# Interface edits in a nanobody modeled against CSON005129

Target, the CSON005129 protein of *Culicoides sonorensis*: MSLKSDSMWPRITSEFKKSDPNHRSLTAIFQFNVKRNGQLRKIITIDCKNLTIKDGAVEDPDAILFIEDDALINCAKREATILQSIKDKKASVTGDLDLFQKLSDKFPKKH

Starting nanobody (VHH): EVQLVESGGGVVQPGGSLRLSCVASRIDFSRTIFAWYRQTPGNQRDWLATIGYRGRAKYADSVKGRFTVSRDNAKNTVYLQMNSLRPEDTALYYCRDDIDAYWGQGTLVTVSS

Computed backbone of the complex, before any changes:
């Protein structure tokens, strides 16, 4: 079955193509381990330094978000926060949690 | 299934040192990133350190300069060397792999006079 969050990644790719590489404030590498019903379904890595998105894990991510699929899409829609998702036991973070807040701030609040 | 077993906790005086161990099994250890966390009662688990499979380490600001994470791929073991311990370091300490959200039982560290 497809994941609700599957639509997120092409949109992020599109936003990267619009980005000015000389005016970036966030250069971290973010790994997303997307789960459904507690089981790992997908790993996506967003490299904000090189403006790339790839399937799978990387050797040296700056932060890893373990998150349920429905919680991830709710965070992308601004209907929940990562911190609330952690409190609800739907997410956890390896690395500096503030990095994910900074990543969220880089994307528009539109649909 | 992956098993992560923490050990080496105990009671130590402020300013003292401890070395924690995490033995991992049923995992491709040499290609896995590991992290250490700690938890106090009623609170979420806080990330402390990450060790990449080529040995690169990252640390939370609260422990940088005092804690050192390392790994021994031949023994399937991750270590956390904790120096200059403070009472606020008292917690249950856990290790974790970078793929599953599986948690071990943890090892208790108590820093008190």
């Amino acid at each position: 079955m497809s994941l609700k969050s599957d639509s997120m990644w092409p949109r992020i790719t599109s936003e990267f193509k619009k980005s000015d590489p000389n005016h970036r404030s966030l250069t971290a590498i973010f790994q997303f381990n997307v789960k459904r019903n507690g089981q790992l379904r997908k790993i996506i890595t967003i490299d904000c330094k090189n403006l790339t998105i790839k399937d799978g894990a990387v050797e040296d991510p700056d932060a890893i978000l373990f998150i349920e699929d429905d919680a991830l899409i709710n965070c992308a829609k601004r209907e929940a926060t990562i911190l609330q998702s952690i409190k609800d036991k739907k997410a956890s973070v390896t690395g500096d949690l503030d990095l994910f807040q900074k990543l969220s701030d880089k994307f528009p609040k539109k649909h | 299934e992956v098993q992560l077993v923490e050990s080496g906790g105990g009671v130590v005086q402020p300013g003292g040192s401890l070395r924690l161990s995490c033995v991992a099994s049923r995992i491709d250890f040499s290609r896995t990133i590991f992290a250490w966390y700690r938890q106090t009662p009623g609170n979420q688990r806080d990330w402390l350190a990450t060790i990449g499979y080529r040995g690169r380490a990252k640390y939370a600001d609260s422990v940088k300069g005092r804690f050192t994470v390392s790994r021994d791929n031949a023994k399937n073991t991750v270590y956390l060397q904790m120096n200059s311990l403070r009472p606020e370091d008292t917690a249950l300490y856990y290790c974790r792999d970078d793929i599953d959200a599986y948690w071990g039982q943890g090892t208790l560290v108590t820093v008190s006079s």

The target site comprises strand residues, including Gln31, Asn33, Leu40, Ile43, Ile64, Phe66 and Ser92 to Thr94, an adjoining loop bearing the acidic Glu59, Asp60 and Asp62, and the helical Ile86 and Lys87. Numbering is sequential along each chain, and all edits are in the binder. The structures are modeled, so every effect on binding is a prediction.

## 1. D98L

Binder Asp98, in CDR3, forms a backbone hydrogen bond with target Asn33. D98L is predicted to destabilize the complex relative to the starting design. No reliable pose emerges. A backbone bond needs no particular side chain, so the loss may reflect a preference for polarity here.

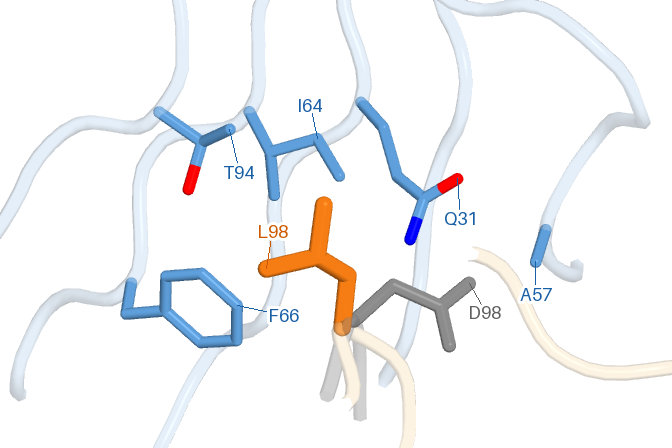
D98L near target Gln31, Ile64, Phe66 and Thr94, with the old side chain gray, the new one orange and target residues blue. Each close-up shows one of several predicted models, with close polar atoms joined by dashes; only those that persist from model to model count as bonds in the text.

## 2. R54I/R56D/D100Q

In CDR2, Arg54 and Arg56 form salt bridges with target Glu59 and Asp60, respectively; CDR3 Asp100 has no persistent contact. Upon these edits, the complex is expected to form far less readily. Its geometry becomes uncertain, plausibly because two positive charges are removed and a negative one added beside the acidic loop.

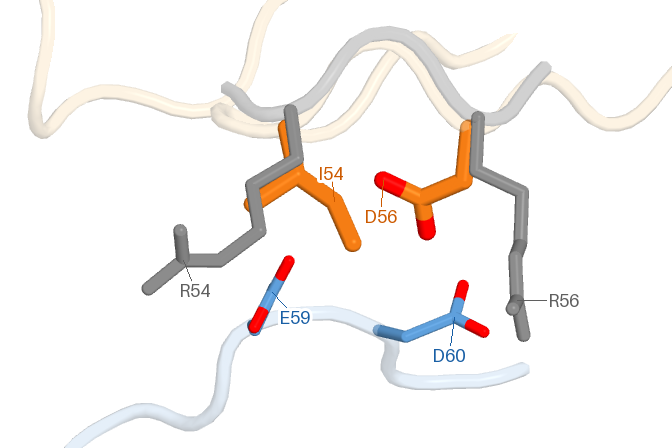
R56D and R54I, overlaid on the earlier pose, near target Glu59 and Asp60.

## 3. R56G/K58E/D98Q

Binder Arg56 pairs with target Asp60, Lys58 with Asp60 and Asp62, and the Asp98 backbone with Asn33. This variant should bind far less avidly than the starting design. It cannot be placed with confidence. Glu58 could repel the aspartates that lysine attracts, although no edit is isolated.

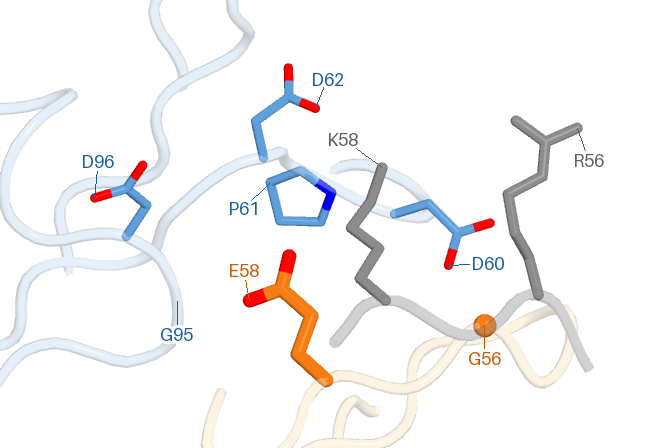
K58E and R56G near target Asp60, Pro61 and Asp62.

## 4. R54N/D97A/I99N

Binder Arg54 pairs with target Glu59, Asp97 grazes Phe66, and the Ile99 backbone bonds to Asn33. In the model, these edits hurt binding and leave the pose unresolved. Losing the salt bridge or the hydrophobic side chain at 99 could each contribute.

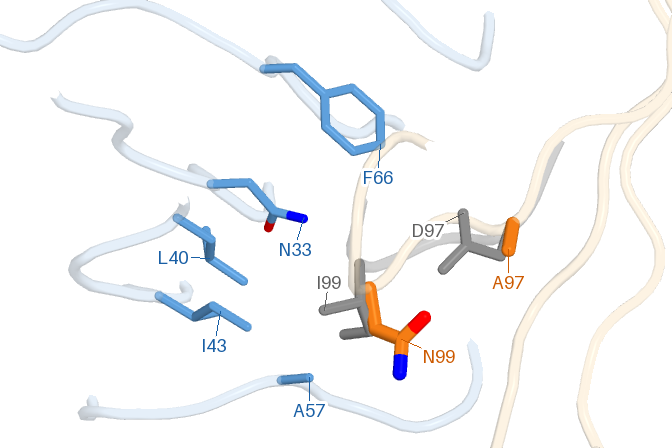
I99N and D97A near target Asn33, Leu40, Ile43 and Phe66.

## 5. R56S

Binder Arg56 forms a salt bridge with target Asp60. R56S is predicted to leave the complex about as stable, and the starting design is retained. Ser56 only brushes Asp60, so this bridge appears dispensable, perhaps because binder Lys58 pairs with the same aspartate.

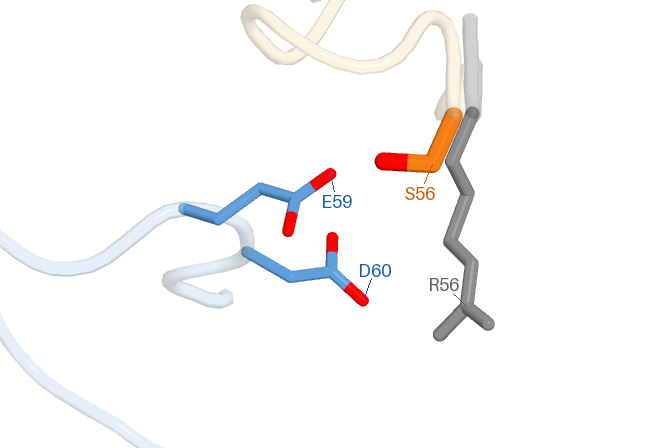
R56S near target Glu59 and Asp60.

## 6. G52P/D98Q/I99Y

CDR2 Gly52 has no persistent contact, while Asp98 and Ile99 bond through their backbones to target Asn33. Upon these edits, the complex is expected to form more readily, making this the best design so far.

Both Asn33 bonds persist. Gln98 adds hydrogen bonds to target Gln31 and the Val58 backbone, Tyr99 packs against Ile43 and Ala57, and Pro52 skims Glu59 and Asp60. The longer amide and the aromatic ring may together outweigh the lost salt bridges from binder Arg56 to target Asp60 and from Lys58 to Asp62, but individual contributions are unknown.

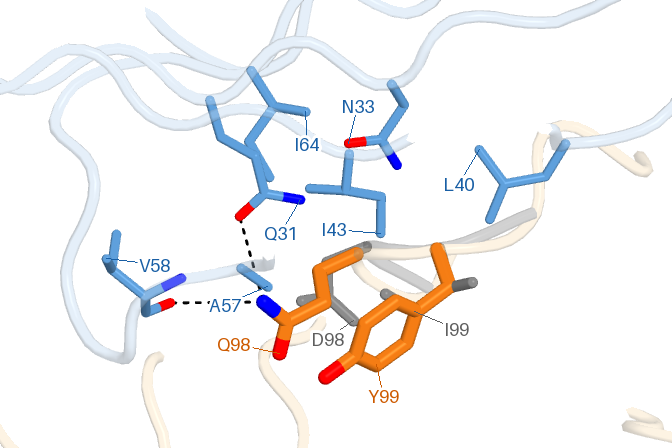
D98Q and I99Y near target Gln31, Asn33, Ile43, Ala57 and Val58.

## 7. Y53L/R54G/Y99T

Binder Tyr53 and Arg54 rest against target Glu59, Arg54 with a salt bridge, and Tyr99 covers Ile43 and Ala57. This variant should bind far less avidly than the best design so far. Leu53 still meets Glu59, but Gly54 loses contact. Thr99 keeps target Asn33 and Ile43 without reaching Ala57, and binder Tyr37 no longer packs against Val93. The missing charge pair and reduced packing probably both matter.

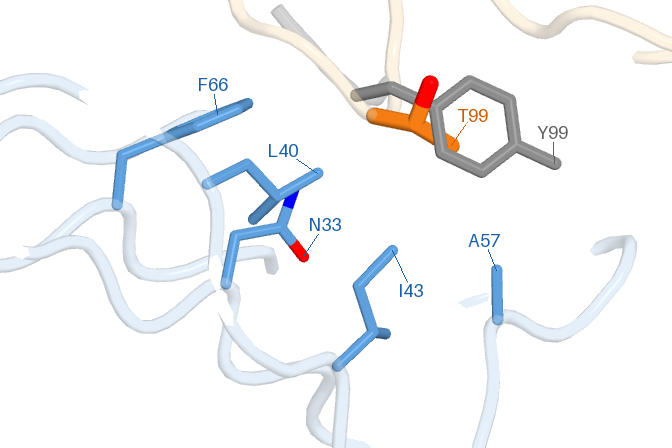
Y99T near target Asn33, Ile43 and Ala57.

## 8. Y53I

Binder Tyr53 lies against target Glu59. In the model, Y53I neither clearly helps nor hurts binding, and it is not carried forward. Ile53 maintains the contact with some shifts among its neighbors, suggesting that an aromatic ring is unnecessary here.

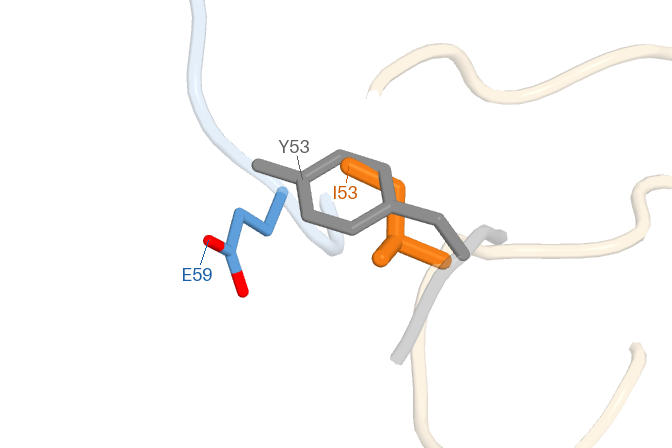
Y53I beside target Glu59.

## 9. Y53A/R96S/Y99V

Binder Tyr53 contacts target Glu59, Arg96 lies on Phe66 and hydrogen-bonds to Ser92, and Tyr99 covers Ile43 and Ala57. The edits are predicted to destabilize the complex. Ala53 scarcely reaches Glu59, Ser96 loses contact, and Val99 keeps only its backbone bond to Asn33. Binder Gln98 gains contacts with target Ile64, Phe66 and Thr94, apparently too little to offset the shortened side chains.

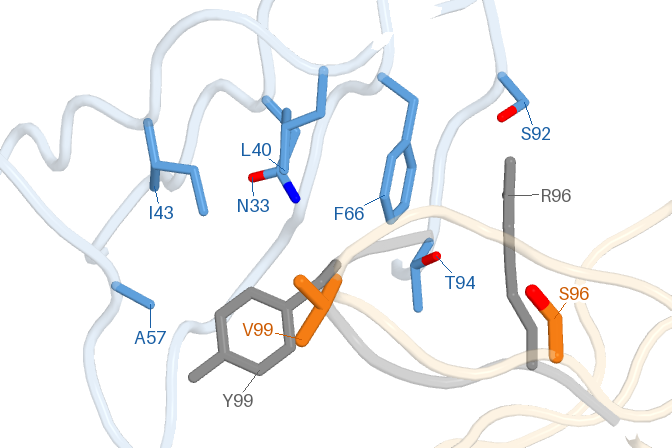
Y99V and R96S near target Ile43, Ala57, Phe66 and Ser92.

## 10. I33Y/K58H/R96L

CDR1 Ile33 packs against target Glu59 and Pro61, Lys58 pairs with Asp60, and Arg96 engages Phe66 and Ser92. Upon these edits, the complex is expected to form far less readily. No dependable pose results. Tyrosine may crowd the loop, histidine is mostly uncharged, and leucine's side chain cannot hydrogen-bond; any of these could be responsible.

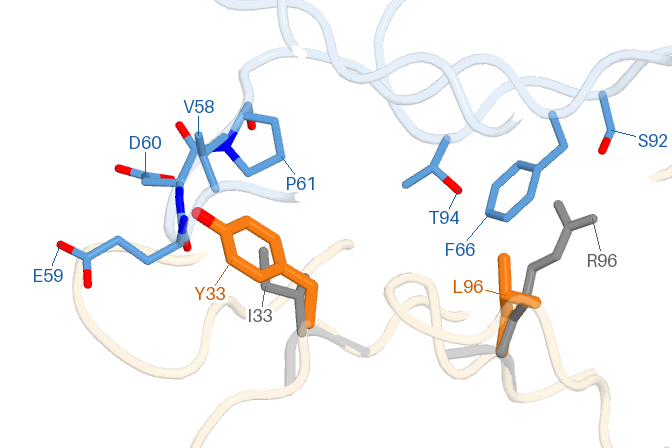
I33Y and R96L, overlaid on the earlier pose, near target Glu59, Pro61, Phe66 and Ser92.

## 11. I33V/R54Y/Q98F

Binder Ile33 contacts target Glu59 and Pro61, Arg54 pairs with Glu59, and Gln98 bonds to Gln31, Asn33 and Val58. This variant should bind far less avidly. The model settles on no clear arrangement, perhaps because the aromatic replacements supply neither the charge of Arg54 nor the amide of Gln98.

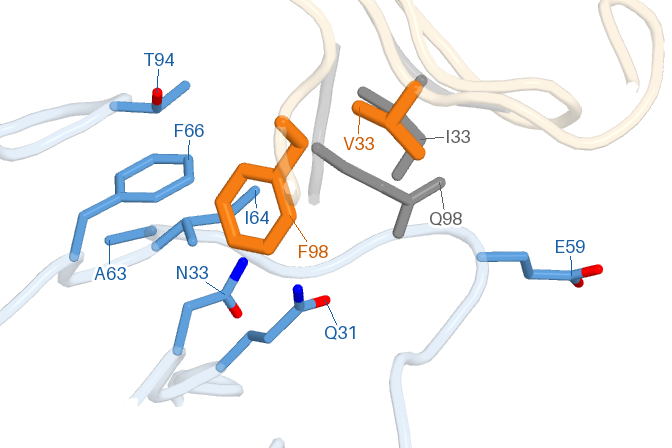
Q98F and I33V, overlaid on the earlier pose, near target Gln31, Asn33, Glu59 and Ile64.

## 12. D100Y

Binder Asp100 makes only marginal contact with target Phe66. In the model, D100Y helps binding and gives the best design so far. Tyr100 packs against target Leu40, while Gln98 gains packing on Ile64 and Phe66 and a hydrogen bond to Thr94. Binder Tyr37 loses target Val93, and Ile33 loses Glu59. A longer, neutral side chain probably suits this nonpolar surface better than a carboxylate.

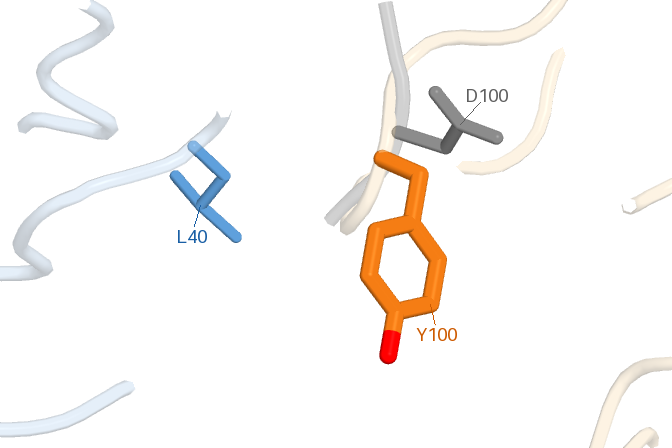
D100Y beside target Leu40.

## 13. Y53N/R96Y/Y100V

Binder Tyr53 contacts target Glu59, Arg96 engages Phe66 and Ser92, and Tyr100 rests on Leu40. The edits are predicted to destabilize the complex greatly, and its pose is uncertain. A rigid ring may not reproduce the contacts of Arg96, and valine may fall short of Leu40.

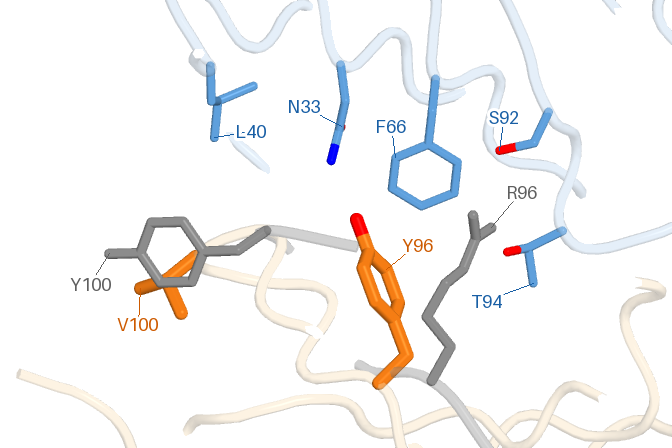
R96Y and Y100V near target Leu40, Phe66 and Ser92.

## 14. A101G

CDR3 Ala101 packs against target Phe66. Upon A101G, the complex is expected to form more readily, and this becomes the best design so far. Gly101 hardly contacts Phe66, but the Gln98 backbone bond to target Asn33 and Tyr99 packing on Ala57 reappear. Binder Arg96 also approaches the like-charged target Lys35. Glycine may let CDR3 settle more favorably, despite that potential repulsion.

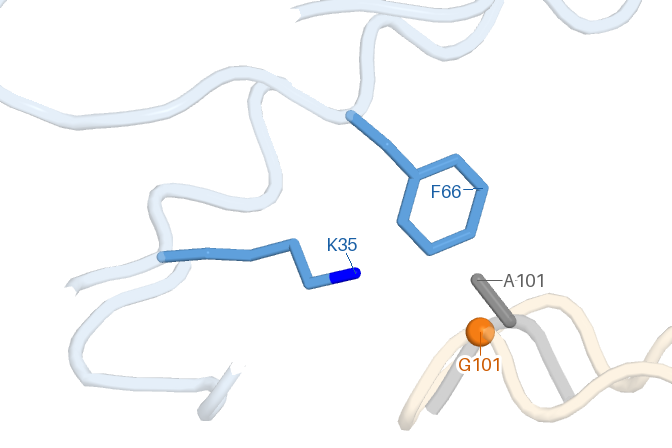
A101G near target Lys35 and Phe66.

## 15. A35Y

CDR1 Ala35 lightly touches target Thr94. The A35Y variant should bind far less avidly than the best design so far. It yields no trustworthy pose, suggesting insufficient room for a large ring against this target strand.

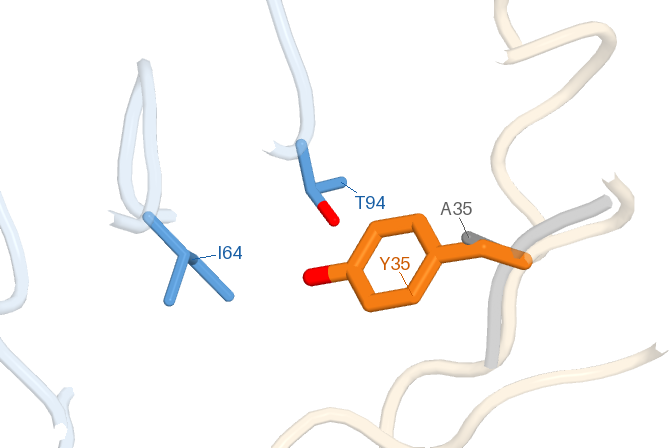
A35Y near target Ile64 and Thr94.

## 16. Y100Q

Binder Tyr100 rests on target Leu40. In the model, Y100Q makes little difference to binding, and tyrosine is retained. Gln100 still packs against Leu40, although Tyr99 loses target Ala57. Reach and neutrality therefore seem more important than aromaticity at 100.

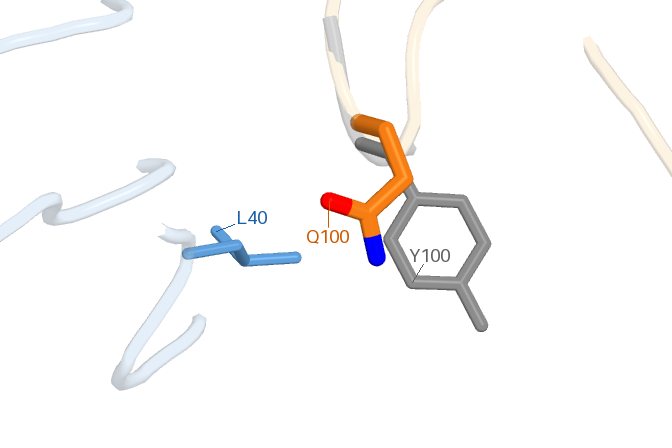
Y100Q beside target Leu40.

## 17. G55R/Q98Y/Y99I

CDR2 Gly55 grazes target Asp60. Gln98 packs against Ile64, Phe66 and Thr94, also hydrogen-bonding to Thr94, and Tyr99 covers Leu40, Ile43 and Ala57. The edits are predicted to destabilize the complex greatly.

Arg55 gains a backbone bond to target Glu59 and packs against Glu59 and Asp60, without a salt bridge. Tyr98 loses Phe66 and the Thr94 hydrogen bond, and Ile99 packs only against Ile43. Binder Ile33, Gln44 and Trp47 lose target Pro61, Ile86 and Thr94, respectively. Gains at the acidic loop apparently cannot offset these losses.

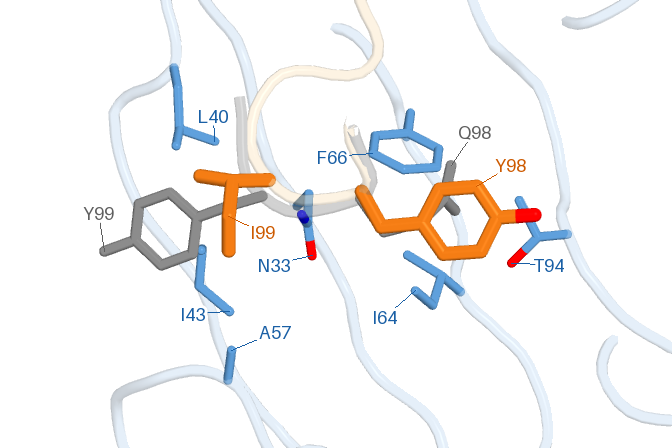
Q98Y and Y99I near target Leu40, Ile43, Ala57, Phe66 and Thr94.

## 18. I33R

Binder Ile33 packs against target Pro61. Upon I33R, the complex is expected to form far less readily. Arg33 hydrogen-bonds to the target Glu59 backbone and Lys58 to the Pro61 backbone, but packing of residue 33 on Pro61 and of Gln98 on Ile64 disappears. Nonpolar contact seems more valuable here than added positive charge.

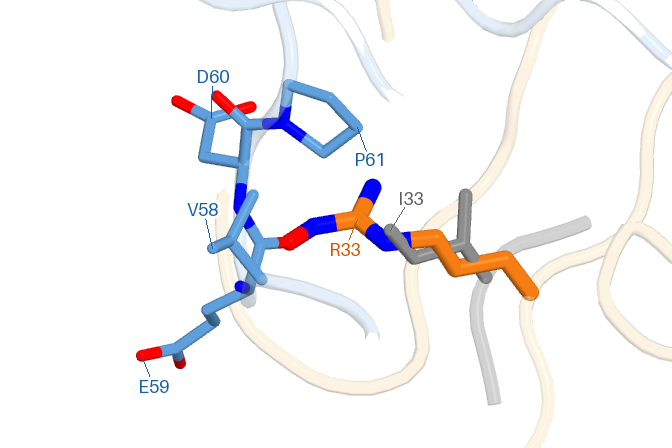
I33R near target Glu59, Asp60 and Pro61.

## Final design and target preferences

The best design overall is variant 14, carrying G52P/D98Q/I99Y/D100Y/A101G. It has a confidently modeled interface and is predicted to bind far better than the starting nanobody.

Final sequence: EVQLVESGGGVVQPGGSLRLSCVASRIDFSRTIFAWYRQTPGNQRDWLATIPYRGRAKYADSVKGRFTVSRDNAKNTVYLQMNSLRPEDTALYYCRDQYYGYWGQGTLVTVSS

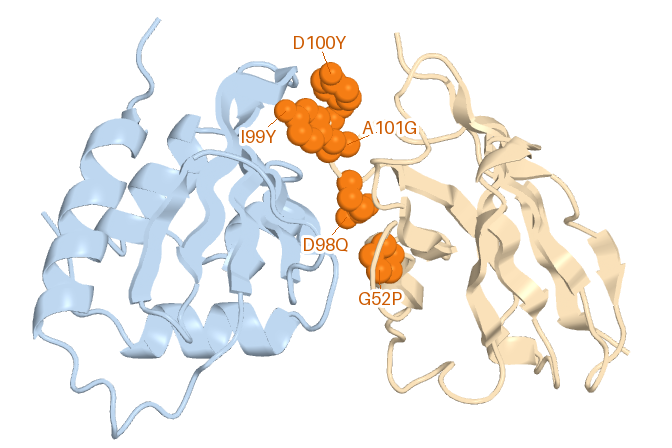
The final complex, with the target pale blue, the binder pale orange and side chains that differ from the start as orange spheres.

The predictions favor a CDR3 that bonds through its backbone to target Asn33 and covers the neighboring nonpolar surface. Binder Gln98 combines packing on target Ile64 and Phe66 with a hydrogen bond to Thr94, Tyr99 spans Leu40, Ile43 and Ala57, and Arg96 engages Phe66 and Ser92. The preferences at 96 and 99 rest only on combined edits. Position 100 suits a long, neutral side chain, tyrosine or glutamine, and 101 favors glycine over alanine.

At the target's acidic loop, the predictions favor binder Ile33 against Pro61 and, again from combined edits, Arg54 and Lys58 opposite Glu59 and Asp60. Position 53 tolerates isoleucine and 56 serine. The unedited framework residues Tyr37, Trp47 and Gln44 complete the interface at target Thr94, Gly95, Ile86 and Lys87. The models argue against tyrosine at binder position 35, arginine at 33 and leucine at 98 and, less directly, against aromatic rings at 98 or acidic CDR2 residues facing the acidic loop.